# A nanobody against a MerR family regulator

An arginine on one helix of the target, a MerR family transcriptional regulator from Lactobacillales, hydrogen-bonded to the backbone of the starting nanobody's CDR3 loop. Around it lay a largely hydrophobic surface with scattered charges.

Target: MIIDIALLKKMSVSIGEAANITGVPIRKLRYWEDKHIIQSVDEGLNKTRKFDYYEIKKIILIKELLDEGYTLEKAAEKVAIRIKNLQEAFDKMEQSQKEEPSSD

Starting nanobody: QVQLVESGGGLVQPGGSLRLSCAASGFTISLNIVSWVRQAPGEGFEWVSSIFFIGLTADGDSAKGRFTTSRDDAKNTLYLQMSNLQPEDTGVYYCATETLGPHTPPGFSWGQGTQVTVSS

Here is the predicted structure of the unmutated complex.
């Protein structure tokens, strides 16, 4: 309805683009990835790290909690819950769009 | 506080053009997905387009070839450039975004809308 959920799931950006979008330096993003706080995939022959929409939102929220004085561990834990809730909200919207023309 | 304010609607003749604006405050449009949605009289909501971080756009069927979505990150403002408008484009146009903070559950915000009327 408000957004094409299938298209949203396919979007990804490089680690450099993620750093530019979020204001988190690449060095920190790599560290967070090493700690399994964020996840990327390698794409193409260049093996470029790519981060999808949910990972970008995760980075943004973690940065905000760190600025508030949270430890990285506590920030990551809290943000994982928030991103799960966002994913569930989008999945419900996508399901509603598919079920509206059901012949019931 | 998240706010979205649409403007730029009006009365135009068929074939005409309009540029709609959506001024955003309380959040950064480049860090969110922001969409144009419209509602014709007596109809449900129709997705028009979305813009993603890095400036990528996705268009609904009604927008392809006629409407261009853009944003000005310095002004925190979303735009919809509409061309070759037809009577079926008549409706209220809203901008909408997802909201999510570190301390708040996910939600969606939209503005009051701006009226577009295409008539002879």
């Amino acid at each position: 309805m408000i957004i094409d959920i299938a298209l949203l799931k396919k979007m990804s950006v490089s680690i450099g683009e993620a750093a530019n979008i979020t204001g988190v330096p690449i060095r920190k993003l790599r560290y967070w990835e090493d700690k399994h706080i964020i996840q990327s995939v390698d794409e193409g022959l260049n093996k470029t790290r790519k981060f999808d929409y949910y990972e970008i939102k995760k980075i943004i929220l973690i940065k905000e909690l760190l600025d508030e004085g949270y430890t990285l561990e506590k920030a990551a834990e809290k943000v994982a819950i928030r991103i799960k809730n966002l994913q569930e909200a989008f999945d419900k919207m996508e399901q509603s769009q598919k079920e509206e023309p059901s012949s019931d | 506080q998240v706010q979205l304010v649409e403007s730029g609607g009006g009365l135009v003749q068929p074939g005409g053009s309009l540029r709609l604006s959506c001024a955003a405050s309380g959040f950064t449009i480049s860090l969110n997905i922001v969409s144009w949605v419209r509602q014709a009289p007596g109809e449900g909501f129709e997705w028009v387009s979305s813009i993603f971080f890095i400036g990528l756009t996705a268009d609904g069927d009604s927008a392809k070839g006629r409407f261009t979505t853009s944003r000005d990150d310095a002004k925190n403002t979303l735009y919809l450039q509409m061309s070759n408008l037809q009577p079926e484009d008549t409706g209220v146009y809203y901008c909408a975004t997802e909201t999510l903070g570190p301390h708040t559950p996910p939600g969606f915000s939209w503005g009051q809308g701006t009226q577009v009327t295409v008539s002879s």

Every structure here was computed, and each outcome reflects a model's rating of the interface rather than a measurement. Numbering is sequential along each chain, not an antibody scheme. Each step changed the template, the best binder so far, and changed residues always belong to the binder.

## Step 1: I54R+G101S+P106A

In CDR2, I54 rested on target V13 and I21. In CDR3, G101 grazed target L61 and R82, and P106 met N85 and L86. Predicted binding after these changes fell sharply. No reliable pose emerged, leaving the cause unclear.

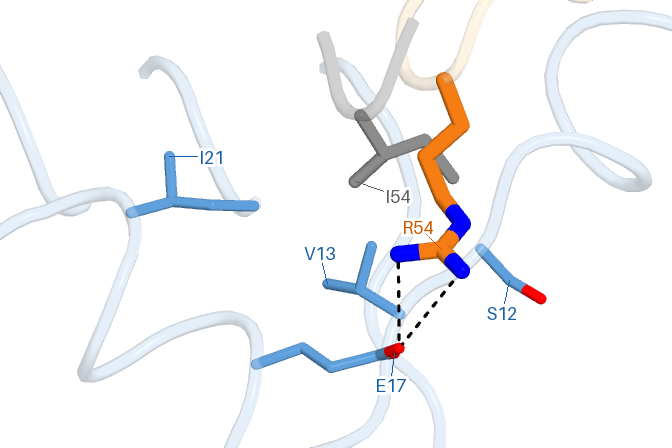
I54R near target V13, E17 and I21, with the old side chain gray, the new one orange and target residues blue. Here and below, any dashes link polar atoms that lie close in one sampled model; some don't hold up in repeat predictions, and the text doesn't count them.

## Step 2: L31F+F53K+L100N

L31 in CDR1 contacted target I21, K57 and I60; F53 covered I21, Y53 and I56; L100 lay on L61, R82 and L86. In a word, the prediction was worse. The pose shifted: F31 lost steady contact, K53 only brushed target I21, and N100 made just a backbone hydrogen bond to R82. Losing hydrophobic cover probably hurt.

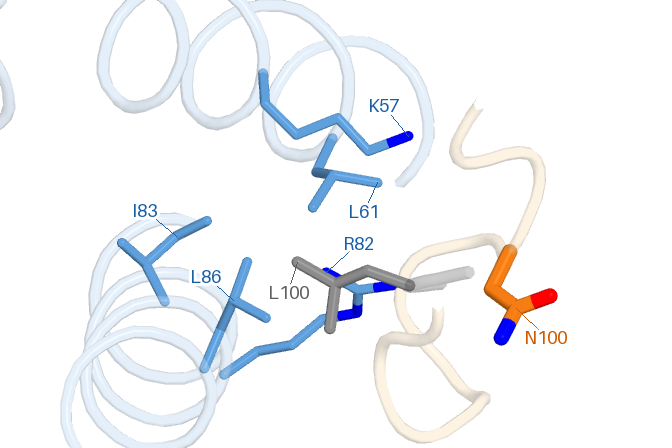
L100N near target L61, R82 and L86.

## Step 3: F52I+L100V+P106A

F52 sat on target L7, L8 and M11, L100 on L61, R82 and L86, and P106 on N85 and L86. The trio was expected to strengthen the complex, and it became the template. I52 now met target L7, M11 and Y53, V100 made only light contacts, and A106 kept proline's partners. Smaller side chains may have let the binder settle, since its F108 also reached target I3.

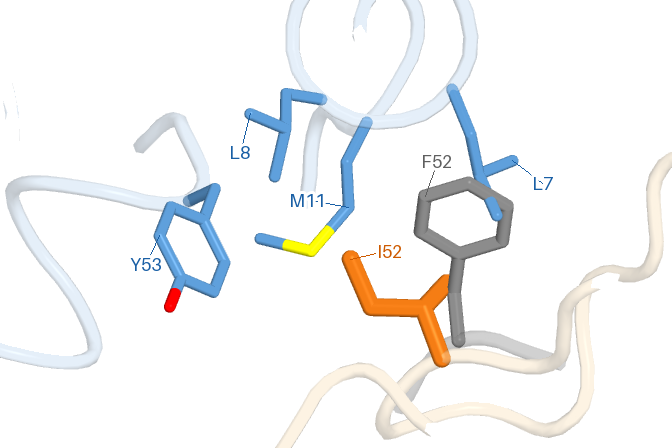
F52I near target L7, L8, M11 and Y53.

## Step 4: I33L+I54R+G101S

I33 nestled against target I3, L8 and Y53, I54 against V13 and I21, and G101 skimmed L61 and R82. Put simply, this binder was predicted to stick less tightly. L33 lost target Y53, R54 moved to E17, and S101 added nothing, suggesting poorer hydrophobic packing.

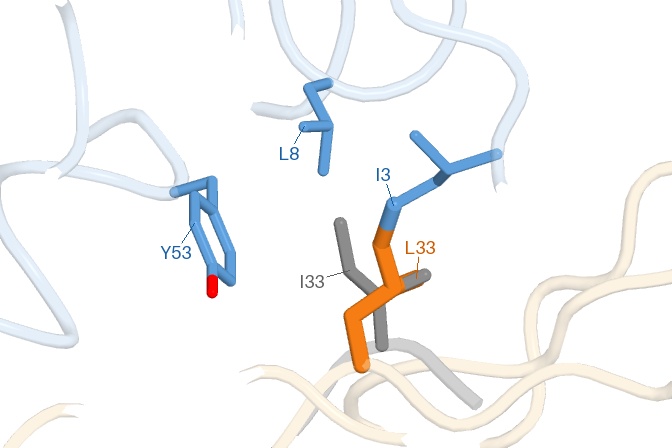
I33L near target I3, L8 and Y53.

## Step 5: I54R+G101S

Again I54 started on target V13 and I21, and G101 beside L61 and R82. The variant's modelled performance was worse than the template's. R54 formed a salt bridge with target E17, but exposed charge pairs compete with water and may not repay lost packing.

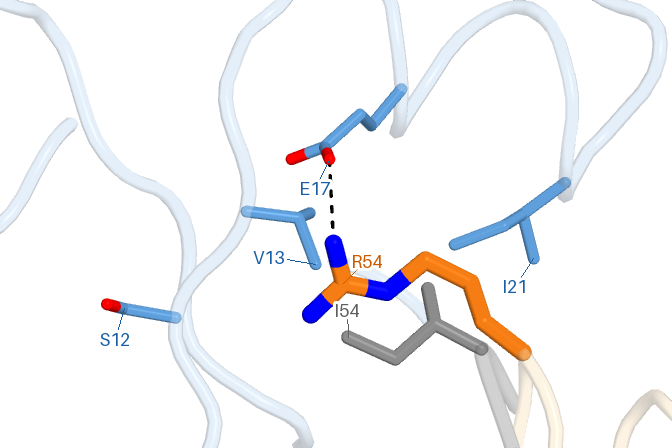
I54R near target V13, E17 and I21.

## Step 6: N32W+I52S+P102L

N32 grazed target K57, I52 met L7, M11 and Y53, and P102 lay on E64 and L65, its backbone bonded to R82. Computed binding dropped steeply, with no dependable pose. Polar serine on a greasy patch was one possible cause.

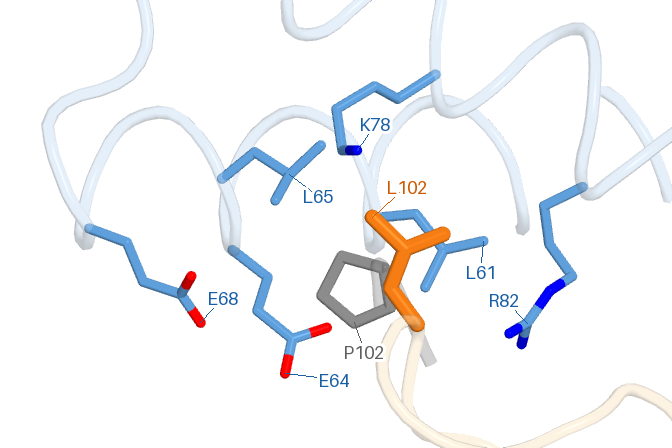
P102L near target E64, L65 and R82.

## Step 7: F53H+A96L+E98G

F53 spanned target M11, I21, Y53, I56 and K57, while A96 skimmed I2. E98 hydrogen-bonded to target Y53, formed a salt bridge with K57 and touched L86 and F90. The forecast, in short, was much worse. H53 kept only target I21, and G98 lost both polar links. These losses probably outweighed L96's packing on target I2.

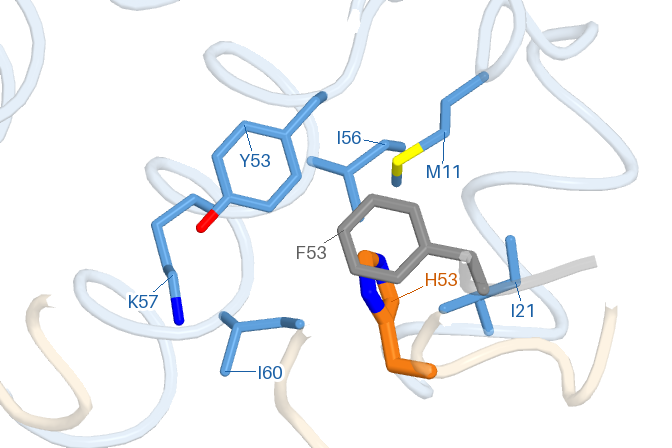
F53H near target M11, I21, Y53 and I56.

## Step 8: I33L+I54R

I33 contacted target I3, L8 and Y53, and I54 contacted V13 and I21. The pair was expected to weaken the complex. L33 kept its partners and added target F90, but R54 merely brushed E17 and N20, making arginine the likelier liability.

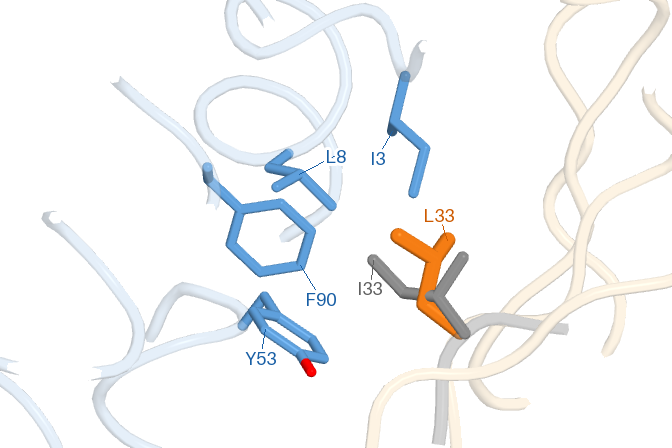
I33L near target I3, L8, Y53 and F90.

## Step 9: F53N+G101L+F108I

F53 covered the patch around target Y53, G101 skimmed L61 and R82, and F108 lay on I3, A89, F90 and M93. This binder was predicted to hold far less tightly. No trustworthy pose emerged; removing two aromatic rings while enlarging a glycine may have been too much.

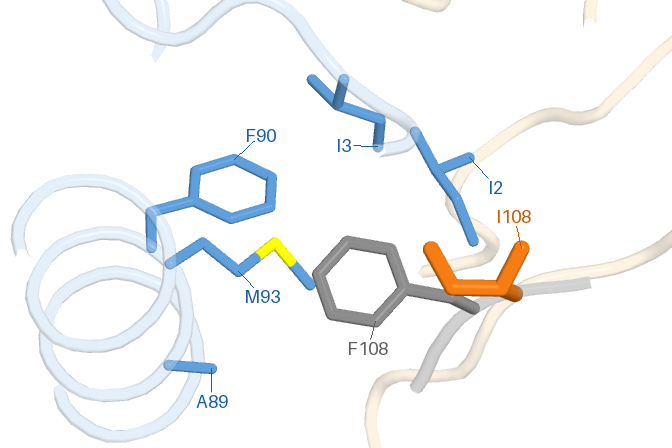
F108I near target I3, F90 and M93.

## Step 10: I33L+G101S

I33 began on target I3, L8 and Y53, and G101 near L61 and R82. In the model, the variant did worse than the template. Both replacements kept the same partners, so their contacts did not explain the decline.

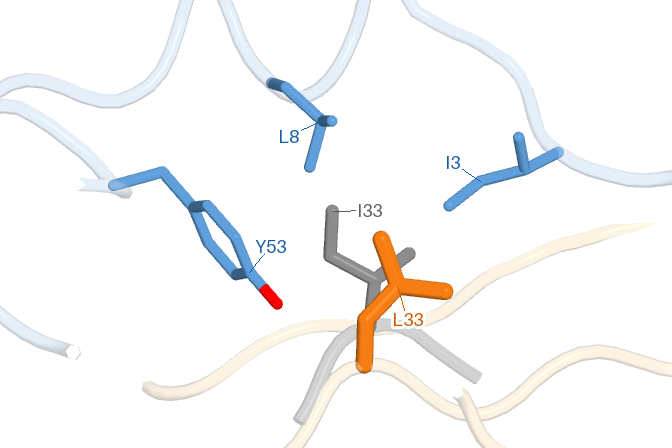
I33L near target I3, L8 and Y53.

## Step 11: I54R+G107S

I54 touched target V13 and I21, while G107 had no steady partner. Predicted binding was reduced. R54 retained target I21, S107 stayed unengaged, and binder I52 and L56 both left target L7. Every I54R variant had lost ground, suggesting this patch disfavored arginine, although that change never came alone.

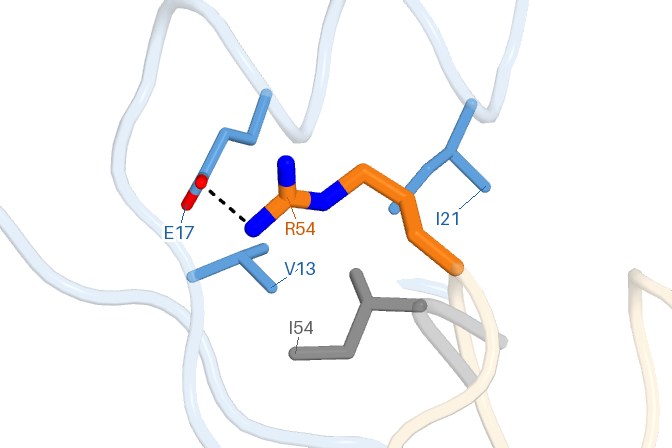
I54R near target V13, E17 and I21.

## Step 12: I29L+G101S

I29 made no steady contact, and G101 only light ones with target L61 and R82. The one-word computed verdict was worse. Neither replacement gained a partner, and packing on target I3, L7 and Y53 thinned elsewhere. Serine recurred in declining variants, so the loop may need glycine's flexibility.

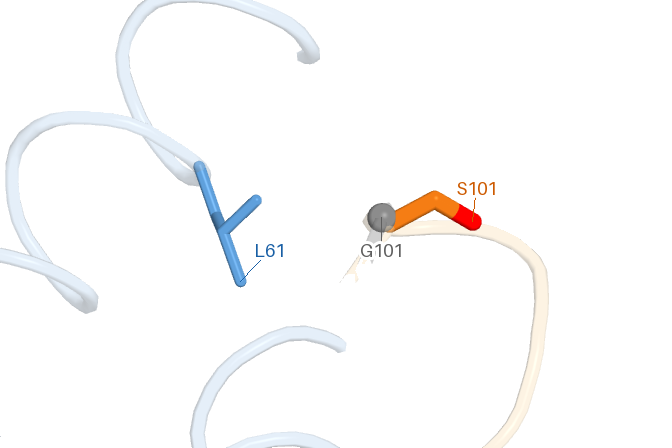
G101S near target L61.

## Step 13: F53P+P102F

F53 spanned target M11, I21, Y53, I56 and K57. P102 lay on target E64 and L65, with a backbone bond to R82. These changes were expected to strengthen the complex, and both entered the template. P53 kept only target M11 and Y53. F102 packed against target L65, K78 and V79 and made backbone hydrogen bonds to E64 and R82. Its ring plausibly filled space between helices, and its backbone NH, which proline lacks, could donate a bond. Neither change was isolated.

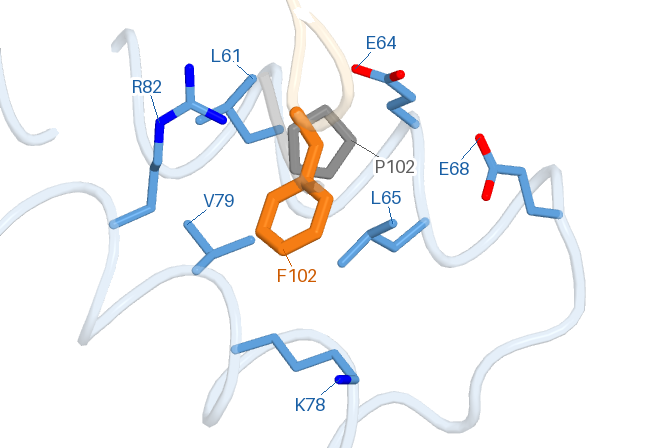
P102F near target E64, L65, K78, V79 and R82.

## Step 14: S35F+I52V+L56A

S35 hydrogen-bonded to the backbone of target I2, I52 met L7 and M11, and L56 touched K10. Put plainly, the predicted grip was far looser. No reliable pose remained. Phenylalanine cannot make serine's side-chain bond and may have crowded the target's N-terminus.

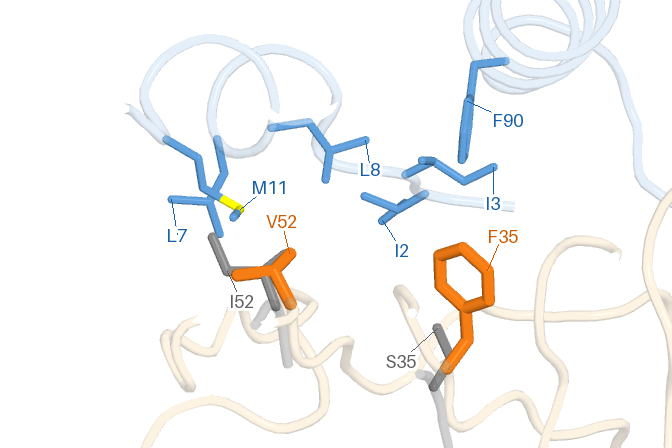
I52V and S35F near target I2, L7 and M11.

## Step 15: L56F+A96M+G101D

L56 touched target K10, A96 grazed I2, and G101's backbone bonded to R82. The variant's computed showing was far worse than the template's. The pose shifted, F56 disengaged, and M96 met target I3. D101 kept the backbone bond but sat near target E64, where like charges probably repelled.

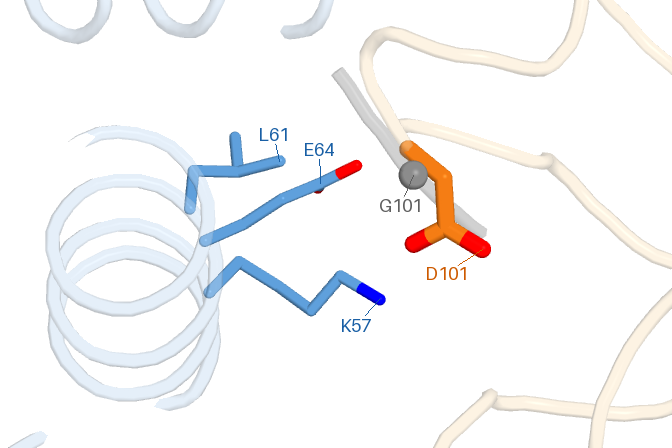
G101D near target K57, L61 and E64.

## Step 16: I52F+F102P

I52 rested on target L7 and M11, and F102 on L65, K78 and V79, with backbone bonds to E64 and R82. Restoring both starting residues cut predicted binding sharply. In a different pose, F52 met target M11, I21 and I56, while P102 lost K78, V79 and the E64 bond. At least one of I52 and F102 therefore seemed important.

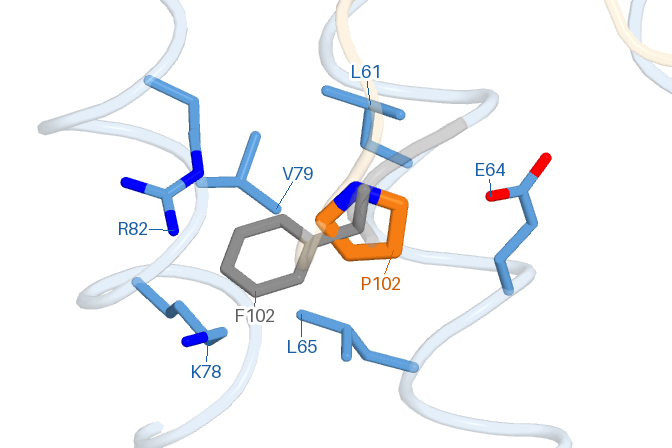
F102P near target E64, L65, K78, V79 and R82.

## Step 17: N32H+F108R

N32 hydrogen-bonded to target K57, and F108 lay on I2, I3 and M93. Summed up, the prediction was much worse. No credible pose appeared, perhaps because charged arginine suited that hydrophobic cluster poorly.

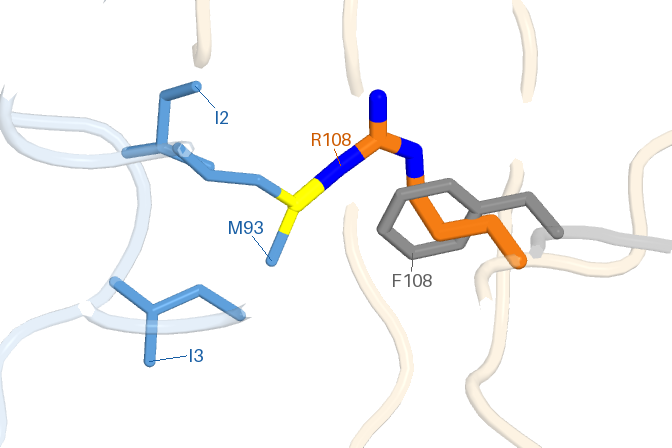
F108R near target I2, I3 and M93.

## Step 18: F102G+T104D

F102 packed on target L65, K78 and V79, and both its backbone and T104's bonded to R82. The pair was expected to weaken the complex greatly. No dependable pose resulted; losing the ring's packing was a plausible cause, though aspartate may have contributed.

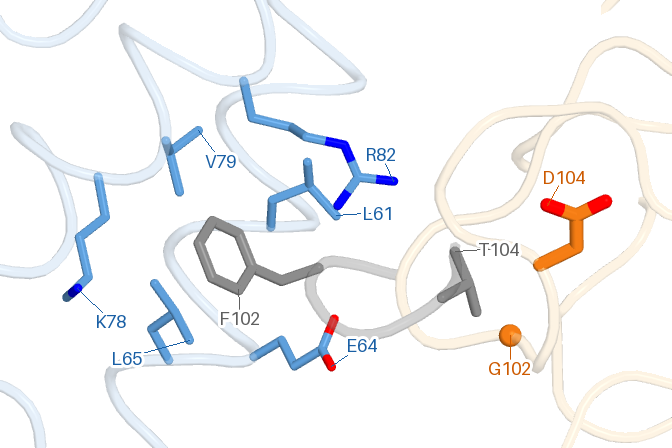
F102G and T104D, laid onto the template's pose, near target L65, K78, V79 and R82.

## What the target wants

The best design came from step 13 and carried F52I+F53P+L100V+P102F+P106A. Its interface was confidently modelled, and its predicted binding was far better than the starting design's.

Final nanobody: QVQLVESGGGLVQPGGSLRLSCAASGFTISLNIVSWVRQAPGEGFEWVSSIIPIGLTADGDSAKGRFTTSRDDAKNTLYLQMSNLQPEDTGVYYCATETVGFHTPAGFSWGQGTQVTVSS

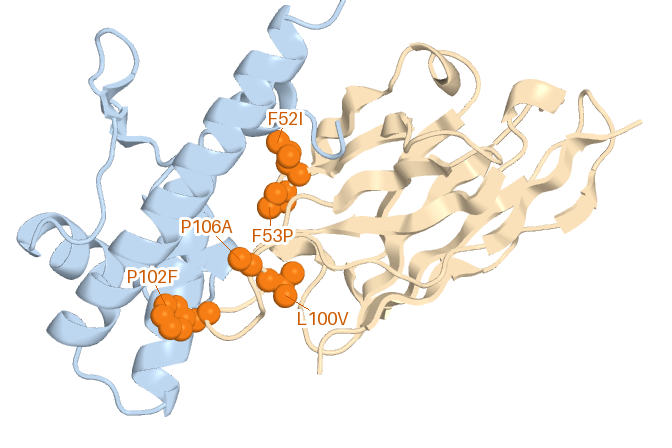
The whole final complex, with the target pale blue, the binder pale orange and side chains that differ from the start as orange spheres.

The predictions favor hydrophobic side chains at three places. Binder I33, I52, P53 and I54 together covered target I3, L7, L8, M11 and Y53. Aromatic binder F108 lay on target I2, I3 and M93, and aromatic F102 on target L65, K78 and V79.

They also favor keeping the polar anchors: small binder S35 on the backbone of target I2, H103 on target E68, and the backbone of G101, F102 and T104 on target R82. Binder N32's bond to target K57 was not enough, since many declining variants gained it.

The predictions argue against polar replacements at binder positions 52 and 53, arginine at 54 or 108, bulk at 35, and replacing G101, particularly with an acid near target E64. Because changes always came in groups, each preference remains an inference.